Nanobody design review for a helix-turn-helix domain-containing protein

This site on a helix-turn-helix domain-containing protein mixes two kinds of chemistry. Its helices, strands and loops set a tyrosine, leucines and isoleucine among amides, lysines and a histidine. A binder has to cover the nonpolar surface while replacing the hydrogen bonds that the neighboring polar groups would otherwise make with water.

Target sequence: MNRSDARMIAEELHKFIRNDVRKAVTEMATVETEEYLNAKQAAVFLGWKLQTLYNRIHDIPHTKNGKSLIFTKSALRKFMERK

Starting nanobody (VHH): QVQLQESGGGLVQPGGSLRLSCTASESDYSMQTMGWYRQISGKERELVARIGFEDGVTDYSDSVKGRFTITRDNTKNTVYLQMNSLKRGDTAVYYCNAIVDKDYDAYMIWGQGTQVTVSS

Computed backbone of the complex, before any changes:
Amino acid sequence: MNRSDARMIAEELHKFIRNDVRKAVTEMATVETEEYLNAKQAAVFLGWKLQTLYNRIHDIPHTKNGKSLIFTKSALRKFMERK
Amino acid sequence: QVQLQESGGGLVQPGGSLRLSCTASESDYSMQTMGWYRQISGKERELVARIGFEDGVTDYSDSVKGRFTITRDNTKNTVYLQMNSLKRGDTAVYYCNAIVDKDYDAYMIWGQGTQVTVSS
């Protein structure tokens, strides 16, 4: 393998790796911040009174942290986009 | 811990009536909602009726509207479900459910369930 062939292979590999790294970094940057909310914060995020959130708890996405009910901004956004 | 104590279930003929009650034990937690869910054999648990303790807003499943009435007694942390015009399809285990809150931490509590059987 001469230097011209090795250089061409290296340049093609560099392009491939750089595109893959750029794609991975972009995906990591967009995966980010899952923000967890308690019930009051979730109500504020939805624009609801706290009692409305409690009245509708079975209709909205929630999960647990230990015994506490918690919410995520991403799940609440998705809920707000549906009708 | 908050505990729910249910009563009032039993056997009744079609067209009959029953009244369920559910009382939450005293605790540091404030009562936010109480209600009833039921599990018909072979099906998932479904809402029957629910009431908000501060605002009194009620919610009923379509299958019970006009026949069941939920009421509350905030002084006793108690809800009542008056079930009229009972049908065989109302046969289920009825579970009390509550949402309670302390310092904006909320959690959901279930009763042990009470059997309601509508049969001739």

All structures and binding changes here are computed predictions, not laboratory measurements. Numbering runs sequentially along each chain and follows no antibody scheme. Every edit is to the binder, and each variant is built on and compared with the baseline, the best design up to that point.

1. Gln32Lys changes a CDR1 residue that rests against target Tyr54 and hydrogen-bonds through its backbone to target Gln51. Following this edit, predicted binding is greatly enhanced, and Lys32 enters the baseline. Lysine makes the same contacts, while binder Ala106 loses touch with Tyr54. These contacts do not explain so large a gain.

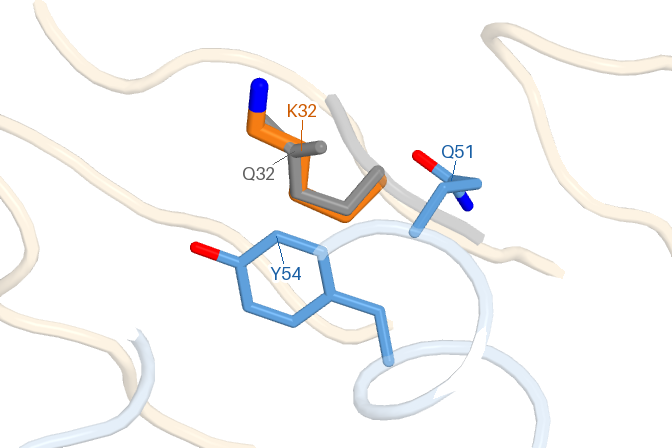
Gln32Lys beside target Gln51 and Tyr54, with the old side chain gray, the new one orange and target residues blue. In every panel, a dashed line is a polar contact in that particular model; a bond that most other predictions lack is treated as absent in the text.

2. Asp55Thr replaces a CDR2 carboxylate that lies against target Gln51 and hydrogen-bonds to target Asn55. The computed result is a large loss of binding, so Asp55 stays. The variant cannot be placed reliably on the target. A branched, neutral threonine may be a poor substitute for aspartate as a partner for the Asn55 amide.

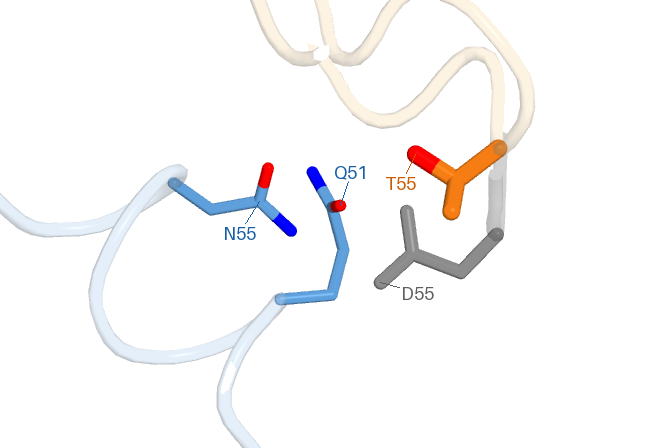
Asp55Thr with target Gln51 and Asn55.

3. Val57Ile enlarges a CDR2 side chain that only grazes target Asn55. It yields a binder predicted to grip about as firmly as the baseline, and Val57 is retained. Isoleucine makes the same marginal contact, which suggests that an extra methylene has little to do at this edge.

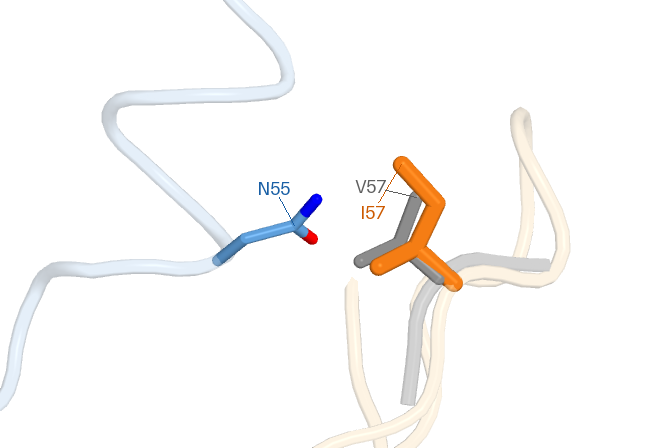
Val57Ile near target Asn55.

4. Gly52Lys adds a long side chain where CDR2 just brushes target Gln51 and Asn55. With this edit, modelled binding is reduced, and glycine stays. Lys52 settles against Asn55 and binder Gln1 reaches target Lys67, but binder Lys32 loses its bond to Gln51 and binder Thr33 leaves target Tyr54 and Asn55. The added bulk probably displaces CDR1.

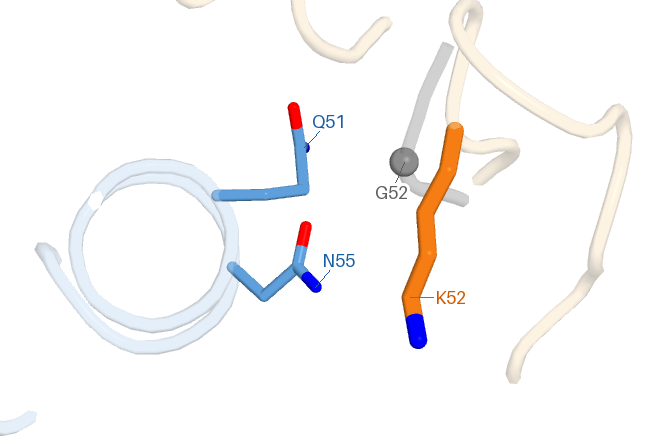
Gly52Lys with target Gln51 and Asn55.

5. Lys32Ile replaces the lysine that contacts target Tyr54 and bonds through its backbone to target Gln51. The prediction is a large loss, and the baseline stands. Isoleucine still meets Tyr54, but the Gln51 bond disappears, as do binder Thr33's packing and binder Tyr37's bond to target His58. New contacts from binder Met108 to target Lys64 and Lys67 do not compensate. Branching close to the backbone may change how CDR1 sits on the helix.

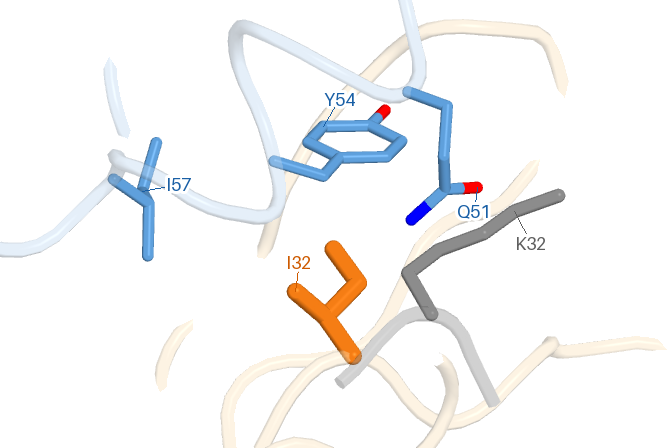
Lys32Ile with target Gln51, Tyr54 and Ile57.

6. Lys102Ser, Asp105Tyr and Ala106Gly all alter CDR3. Lys102 has no consistent target contact, Asp105 hydrogen-bonds to target Ser68, and Ala106 pairs its backbone with that of target Leu69. Following these edits, predicted binding is enhanced, and all three join the baseline. Ser102 remains free, Tyr105 lies across target Asn38, Ser68 and Ile70, and Gly106 keeps the Leu69 bond while adding a backbone bond to target Tyr54. Binder Leu47 and Arg50 also take over from binder Tyr37 at target His58. Glycine may let the loop sit closer, but no single edit can be credited.

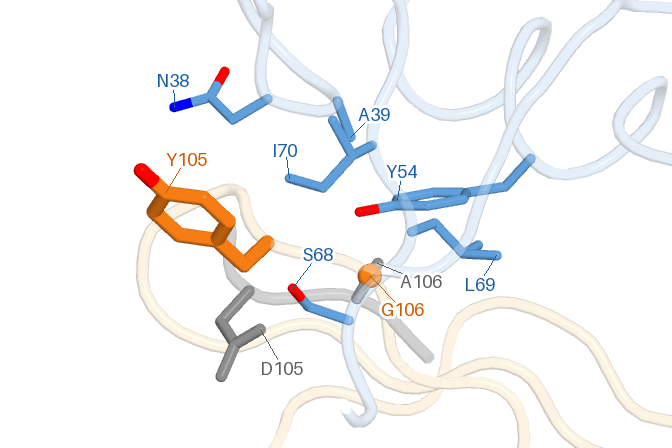
Ala106Gly and Asp105Tyr with target Asn38, Ala39, Tyr54, Ser68, Leu69 and Ile70.

7. Lys32Arg, Thr33Pro and Glu54Gly span CDR1 and CDR2. Lys32 and Thr33 both lie against target Tyr54, while Glu54 and the Lys32 backbone meet target Gln51. The computed outcome is a large loss, and none is kept. No dependable bound arrangement emerges. Proline restricts the backbone and glycine loosens it, so either loop could change shape, though their effects cannot be separated from that of arginine.

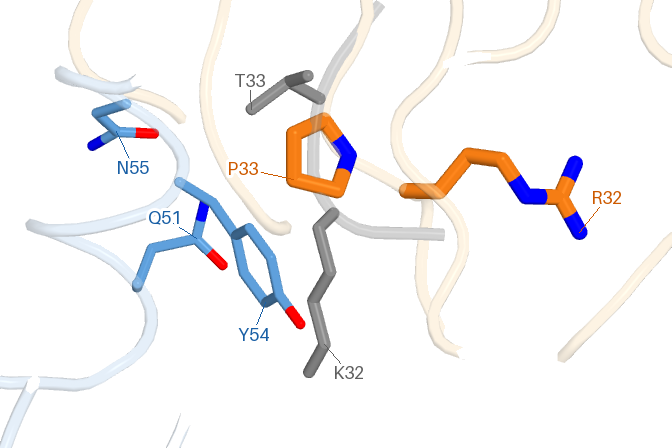
Thr33Pro and Lys32Arg, overlaid on the baseline's pose, with target Gln51, Tyr54 and Asn55.

8. Arg50Asn and Glu54His replace two charged CDR2 residues. Arg50 rests on target Asn55 and hydrogen-bonds to target His58, and Glu54 touches target Gln51. The pair yields a binder predicted to grip far less firmly, leaving the baseline unchanged. Its position on the target is uncertain. Asparagine is probably too short to span the arginine's contacts, but the histidine may also contribute.

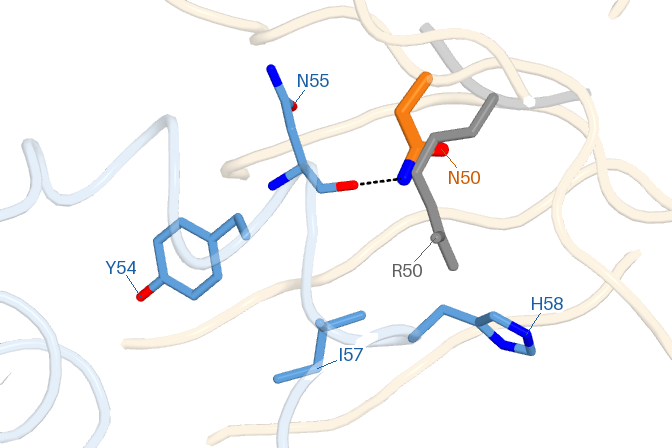
Arg50Asn with target Tyr54, Asn55, Ile57 and His58.

9. Asp103Gln lengthens and neutralizes a CDR3 residue that only skims target Asn38. After this edit, computed binding is reduced, and Asp103 stays. Glutamine finds no lasting partner, while binder Arg50 gains a bond to the backbone of target Asn55. The contacts leave the loss unexplained; aspartate may help through its charge or by shaping the loop.

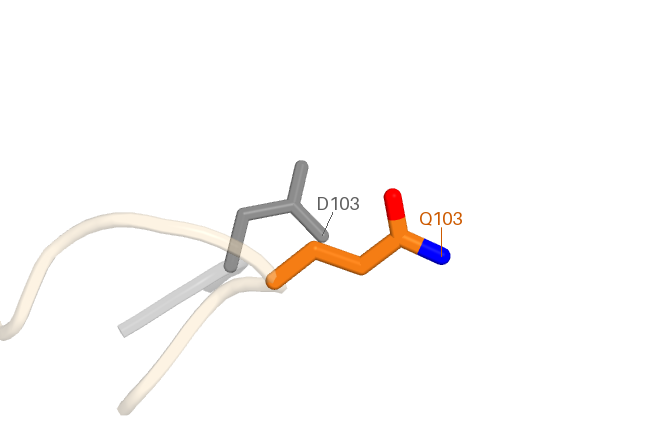
Asp103Gln, with no target residue close enough to be drawn.

10. Glu54Ser shortens the CDR2 side chain that leans on target Gln51. The prediction is essentially no change, and the baseline keeps Glu54. Serine hydrogen-bonds to Gln51 in place of the earlier packing. The two interactions appear to be a fair exchange, so a negative charge seems unnecessary here.

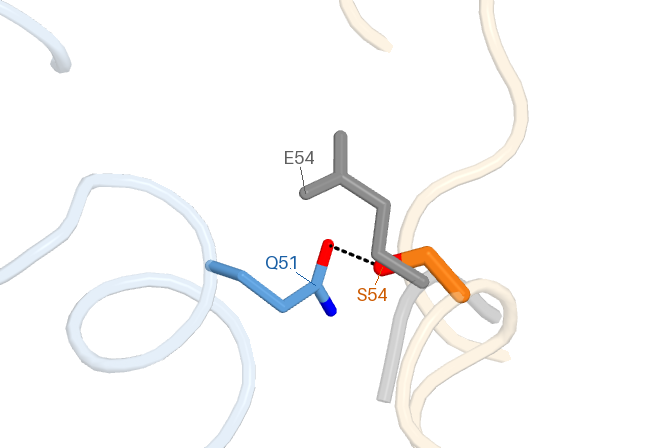
Glu54Ser with target Gln51.

11. Lys32Ile, Tyr104Ser and Tyr107Ser combine a CDR1 edit with the removal of two CDR3 rings. Lys32 meets target Gln51 and Tyr54. Tyr104 lies against target Lys40 and Leu50 and shares a backbone bond with target Ala39, while Tyr107 covers target Lys67 and Ser68. The resulting binder is expected to grip far less firmly and is set aside. The model gives no reliable complex. Lys32Ile alone already brings a large predicted loss, so this variant says little about either tyrosine.

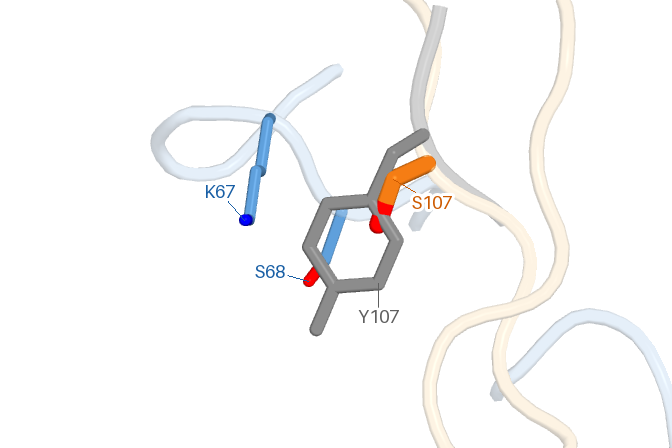
Tyr107Ser with target Lys67 and Ser68.

12. Tyr104Gly and Tyr105Asp remove adjacent CDR3 rings, the first lying on target Lys40 and Leu50, the second on target Asn38, Ser68 and Ile70. Following these edits, modelled binding is enhanced, and both are carried forward. Gly104 makes backbone-to-backbone bonds with target Lys40 as well as Ala39. Asp105, the starting residue again, now hydrogen-bonds to Asn38, and binder Ile109 gains contact with target Lys67. A flexible glycine may align the backbone better, although the edits are not tested separately. Evidently neither ring is required in this model.

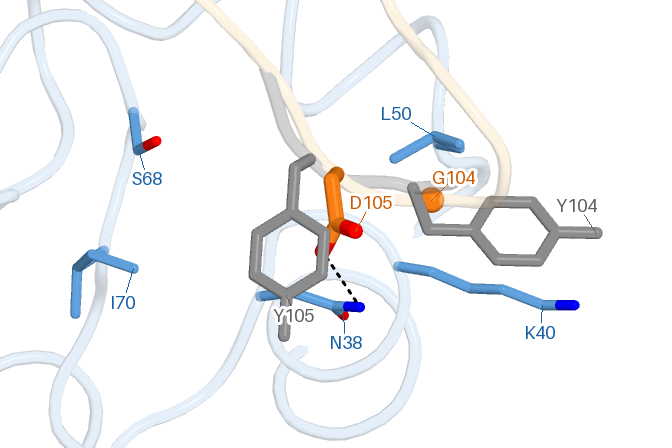
Tyr104Gly and Tyr105Asp with target Asn38, Lys40, Leu50, Ser68 and Ile70.

13. Gly106Leu and Tyr107Ala add bulk at one CDR3 position and remove it at the next. The Gly106 backbone bonds to target Tyr54 and Leu69, and Tyr107 rests on target Lys67 and Ser68. The computed result is a large loss, so neither is adopted. The bound geometry is unresolved. Leucine may crowd the loop off the target, alanine may give up useful packing, or both may happen.

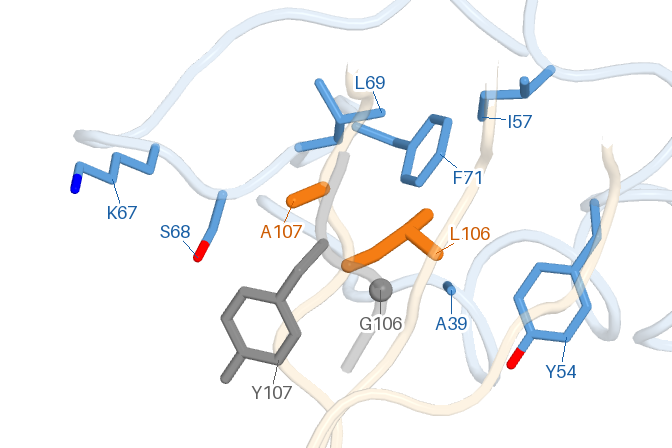
Gly106Leu and Tyr107Ala with target Ala39, Tyr54, Ile57, Lys67, Ser68, Leu69 and Phe71.

14. Gly106Glu changes only the glycine whose backbone bonds to target Tyr54 and Leu69. It yields a binder predicted to hold the target far less firmly, and glycine stays. Glutamate fits against target Ala39, Tyr54 and Leu69, hydrogen-bonds to Tyr54 and keeps the backbone pairing. However, binder Asp101 loses Tyr54, binder Arg50 loses its bond to target His58, and binder Asp59 comes near the like-charged target Asp59. Placing a carboxylate in this largely nonpolar spot is probably costly, and its bulk appears to disturb the neighbors.

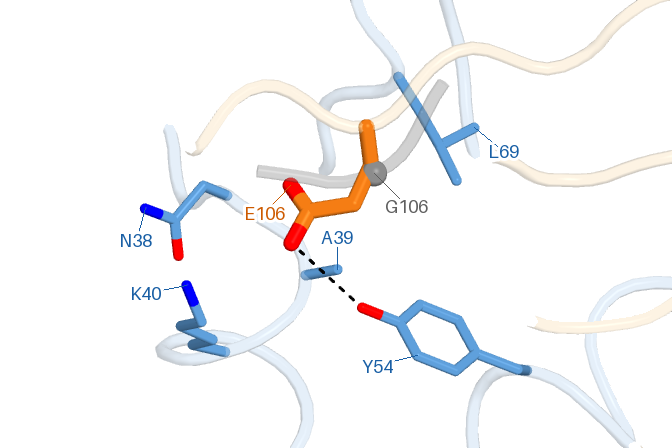
Gly106Glu with target Asn38, Ala39, Lys40, Tyr54 and Leu69.

15. Thr33Ser, Gly52His and Gly104Ala make one edit in each CDR. Thr33 contacts target Tyr54, Gly52 grazes target Gln51 and Asn55, and Gly104 bonds to the backbone of target Ala39 and Lys40. With these edits, predicted binding is greatly reduced, and the baseline stands. No trustworthy placement is obtained. Either glycine site may be short of room, and the histidine recalls the added bulk of Gly52Lys, but the cause is not isolated.

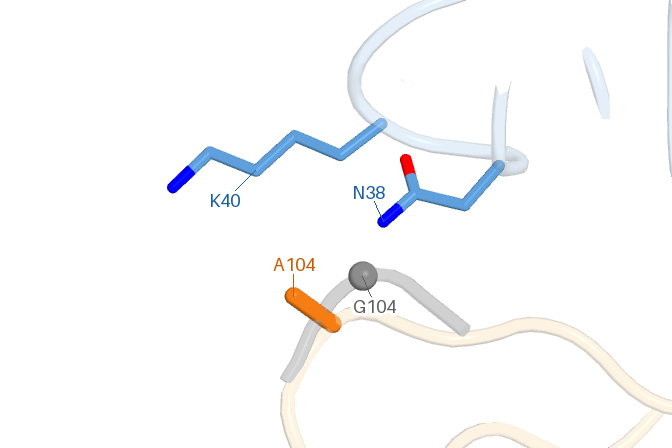
Gly104Ala with target Asn38 and Lys40.

16. Gly106Met puts a flexible, nonpolar side chain on the residue that bonds through its backbone to target Tyr54 and Leu69. The prediction is a large loss, and Gly106 is retained. Methionine reaches target Ala39, Leu53, Tyr54, Ile57, Leu69 and Phe71 and keeps the Leu69 bond, but not the one to Tyr54. Binder Ile99 loses its packing on Leu69, binder Asp101 its packing on Tyr54, and binder Asp59 its bond to target His58. Since both charged and nonpolar side chains fare badly here, size is the likelier problem. Filling a hydrophobic recess can cost more in displaced contacts than it returns.

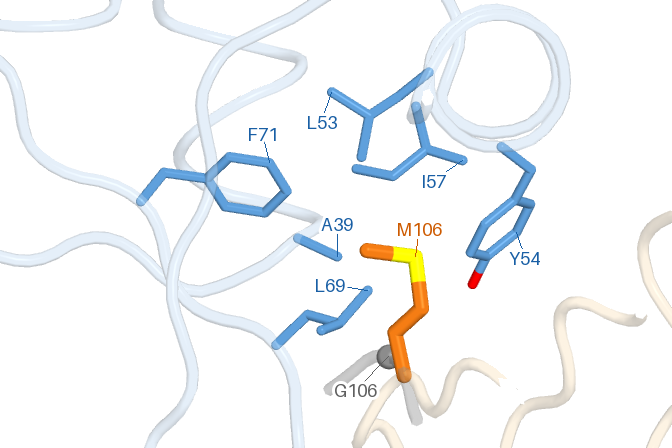
Gly106Met with target Ala39, Leu53, Tyr54, Ile57, Leu69 and Phe71.

17. Asp55Ser trims the CDR2 side chain that hydrogen-bonds to target Asn55. This binder is computed to grip less firmly, so aspartate stays. Serine makes no consistent contact, and the bonds from binder Asp59 to target His58 and from binder Gly106 to target Tyr54 are lost. Together with Asp55Thr, this suggests that a short hydroxyl side chain lacks the reach or charge this position needs.

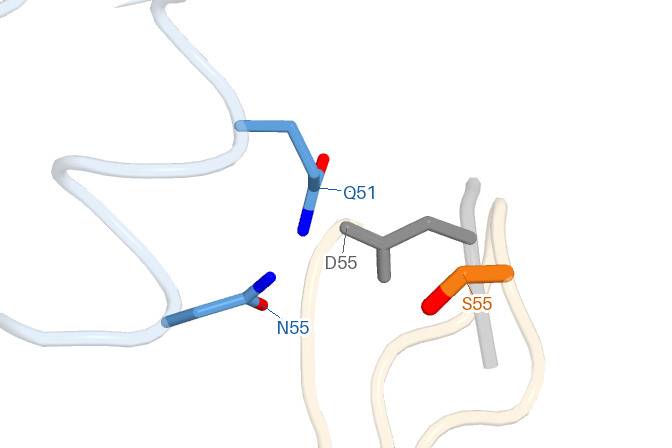
Asp55Ser with target Gln51 and Asn55.

18. Phe53Tyr, Glu54Lys and Gly106Leu alter CDR2 and CDR3. Phe53 lightly brushes target Gln51, Glu54 lies against it, and the Gly106 backbone bonds to target Tyr54 and Leu69. Following these edits, modelled binding is sharply reduced, and none is carried forward. The complex is too uncertain for its contacts to be read. Bulk at position 106 could account for the loss, which leaves the two CDR2 edits unjudged.

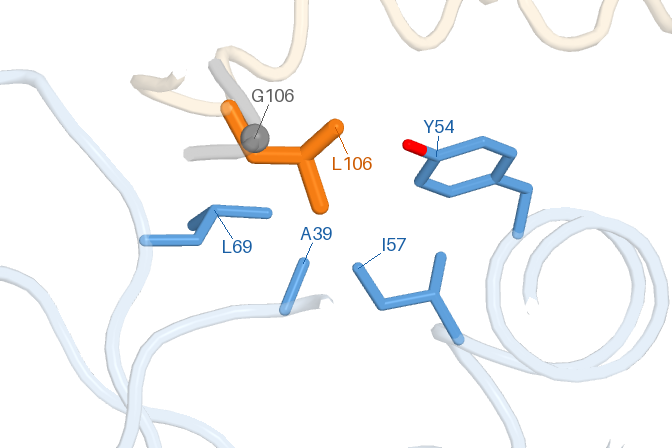
Gly106Leu with target Ala39, Tyr54, Ile57 and Leu69.

19. Lys32Tyr and Asp55Thr replace the lysine that meets target Gln51 and Tyr54 and the aspartate bonded to target Asn55. The computed outcome is a large loss, and the baseline is kept. Tyr32 lies against Gln51 and Tyr54, and Thr55 against Gln51, but neither keeps its predecessor's hydrogen bond. Binder Glu54 also leaves Gln51, and binder Asp59 loses its bond to target His58. Packing seems a poor replacement for these polar links, though Asp55Thr alone could explain the result.

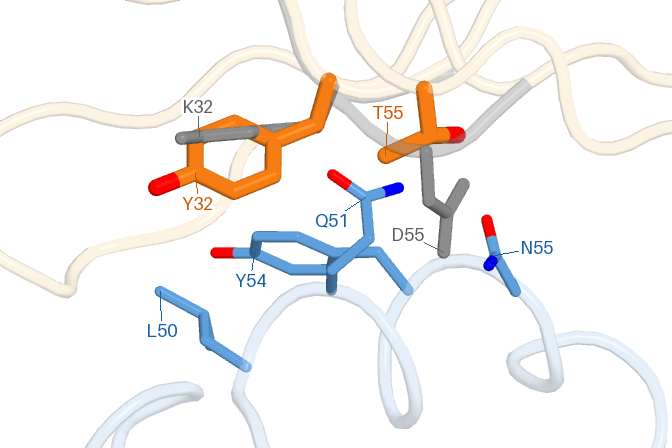
Lys32Tyr and Asp55Thr with target Leu50, Gln51, Tyr54 and Asn55.

The best design overall is variant 12, which differs from the start by Gln32Lys, Lys102Ser, Tyr104Gly and Ala106Gly. It is predicted to bind far better than the starting nanobody, and its interface is modelled with confidence.

Final nanobody: QVQLQESGGGLVQPGGSLRLSCTASESDYSMKTMGWYRQISGKERELVARIGFEDGVTDYSDSVKGRFTITRDNTKNTVYLQMNSLKRGDTAVYYCNAIVDSDGDGYMIWGQGTQVTVSS

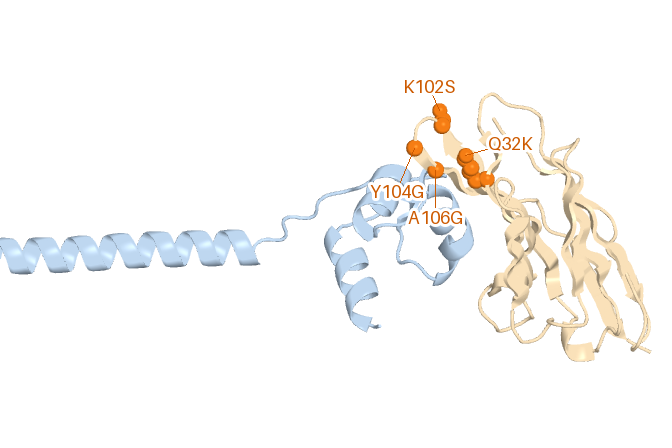
The whole final complex, with the target pale blue, the binder pale orange and the side chains that differ from the start as orange spheres.

The predictions favor a binder whose CDR3 meets this target backbone to backbone: Gly104 with target Ala39 and Lys40, Gly106 with target Leu69, and Met108 with target Lys67. Binder Ile99 and Met108 supply nonpolar cover for target Ile57 and Leu69, while binder Tyr107 lies over target Lys67 and Ser68. Binder Asp101 and Asp105 add hydrogen bonds to target Tyr54 and Asn38, respectively. Most of these roles are read from the modelled structure; among them, only position 106 is probed by single edits.

Along the target helix from Gln51 to His58, the predictions favor polar partners. Binder position 32 does better with lysine than with glutamine or isoleucine, and position 55 does better with aspartate than with serine or threonine. Binder Arg50, which spans target Asn55 and His58, is worth keeping on less direct evidence, and binder Asp103 is preferred to glutamine despite its scant contact. Binder positions 54 and 57 offer some freedom, accepting serine and isoleucine with little predicted change. The edits to avoid are a bulky side chain at binder position 106 or 52, isoleucine at 32, and loss of the carboxylate at 55.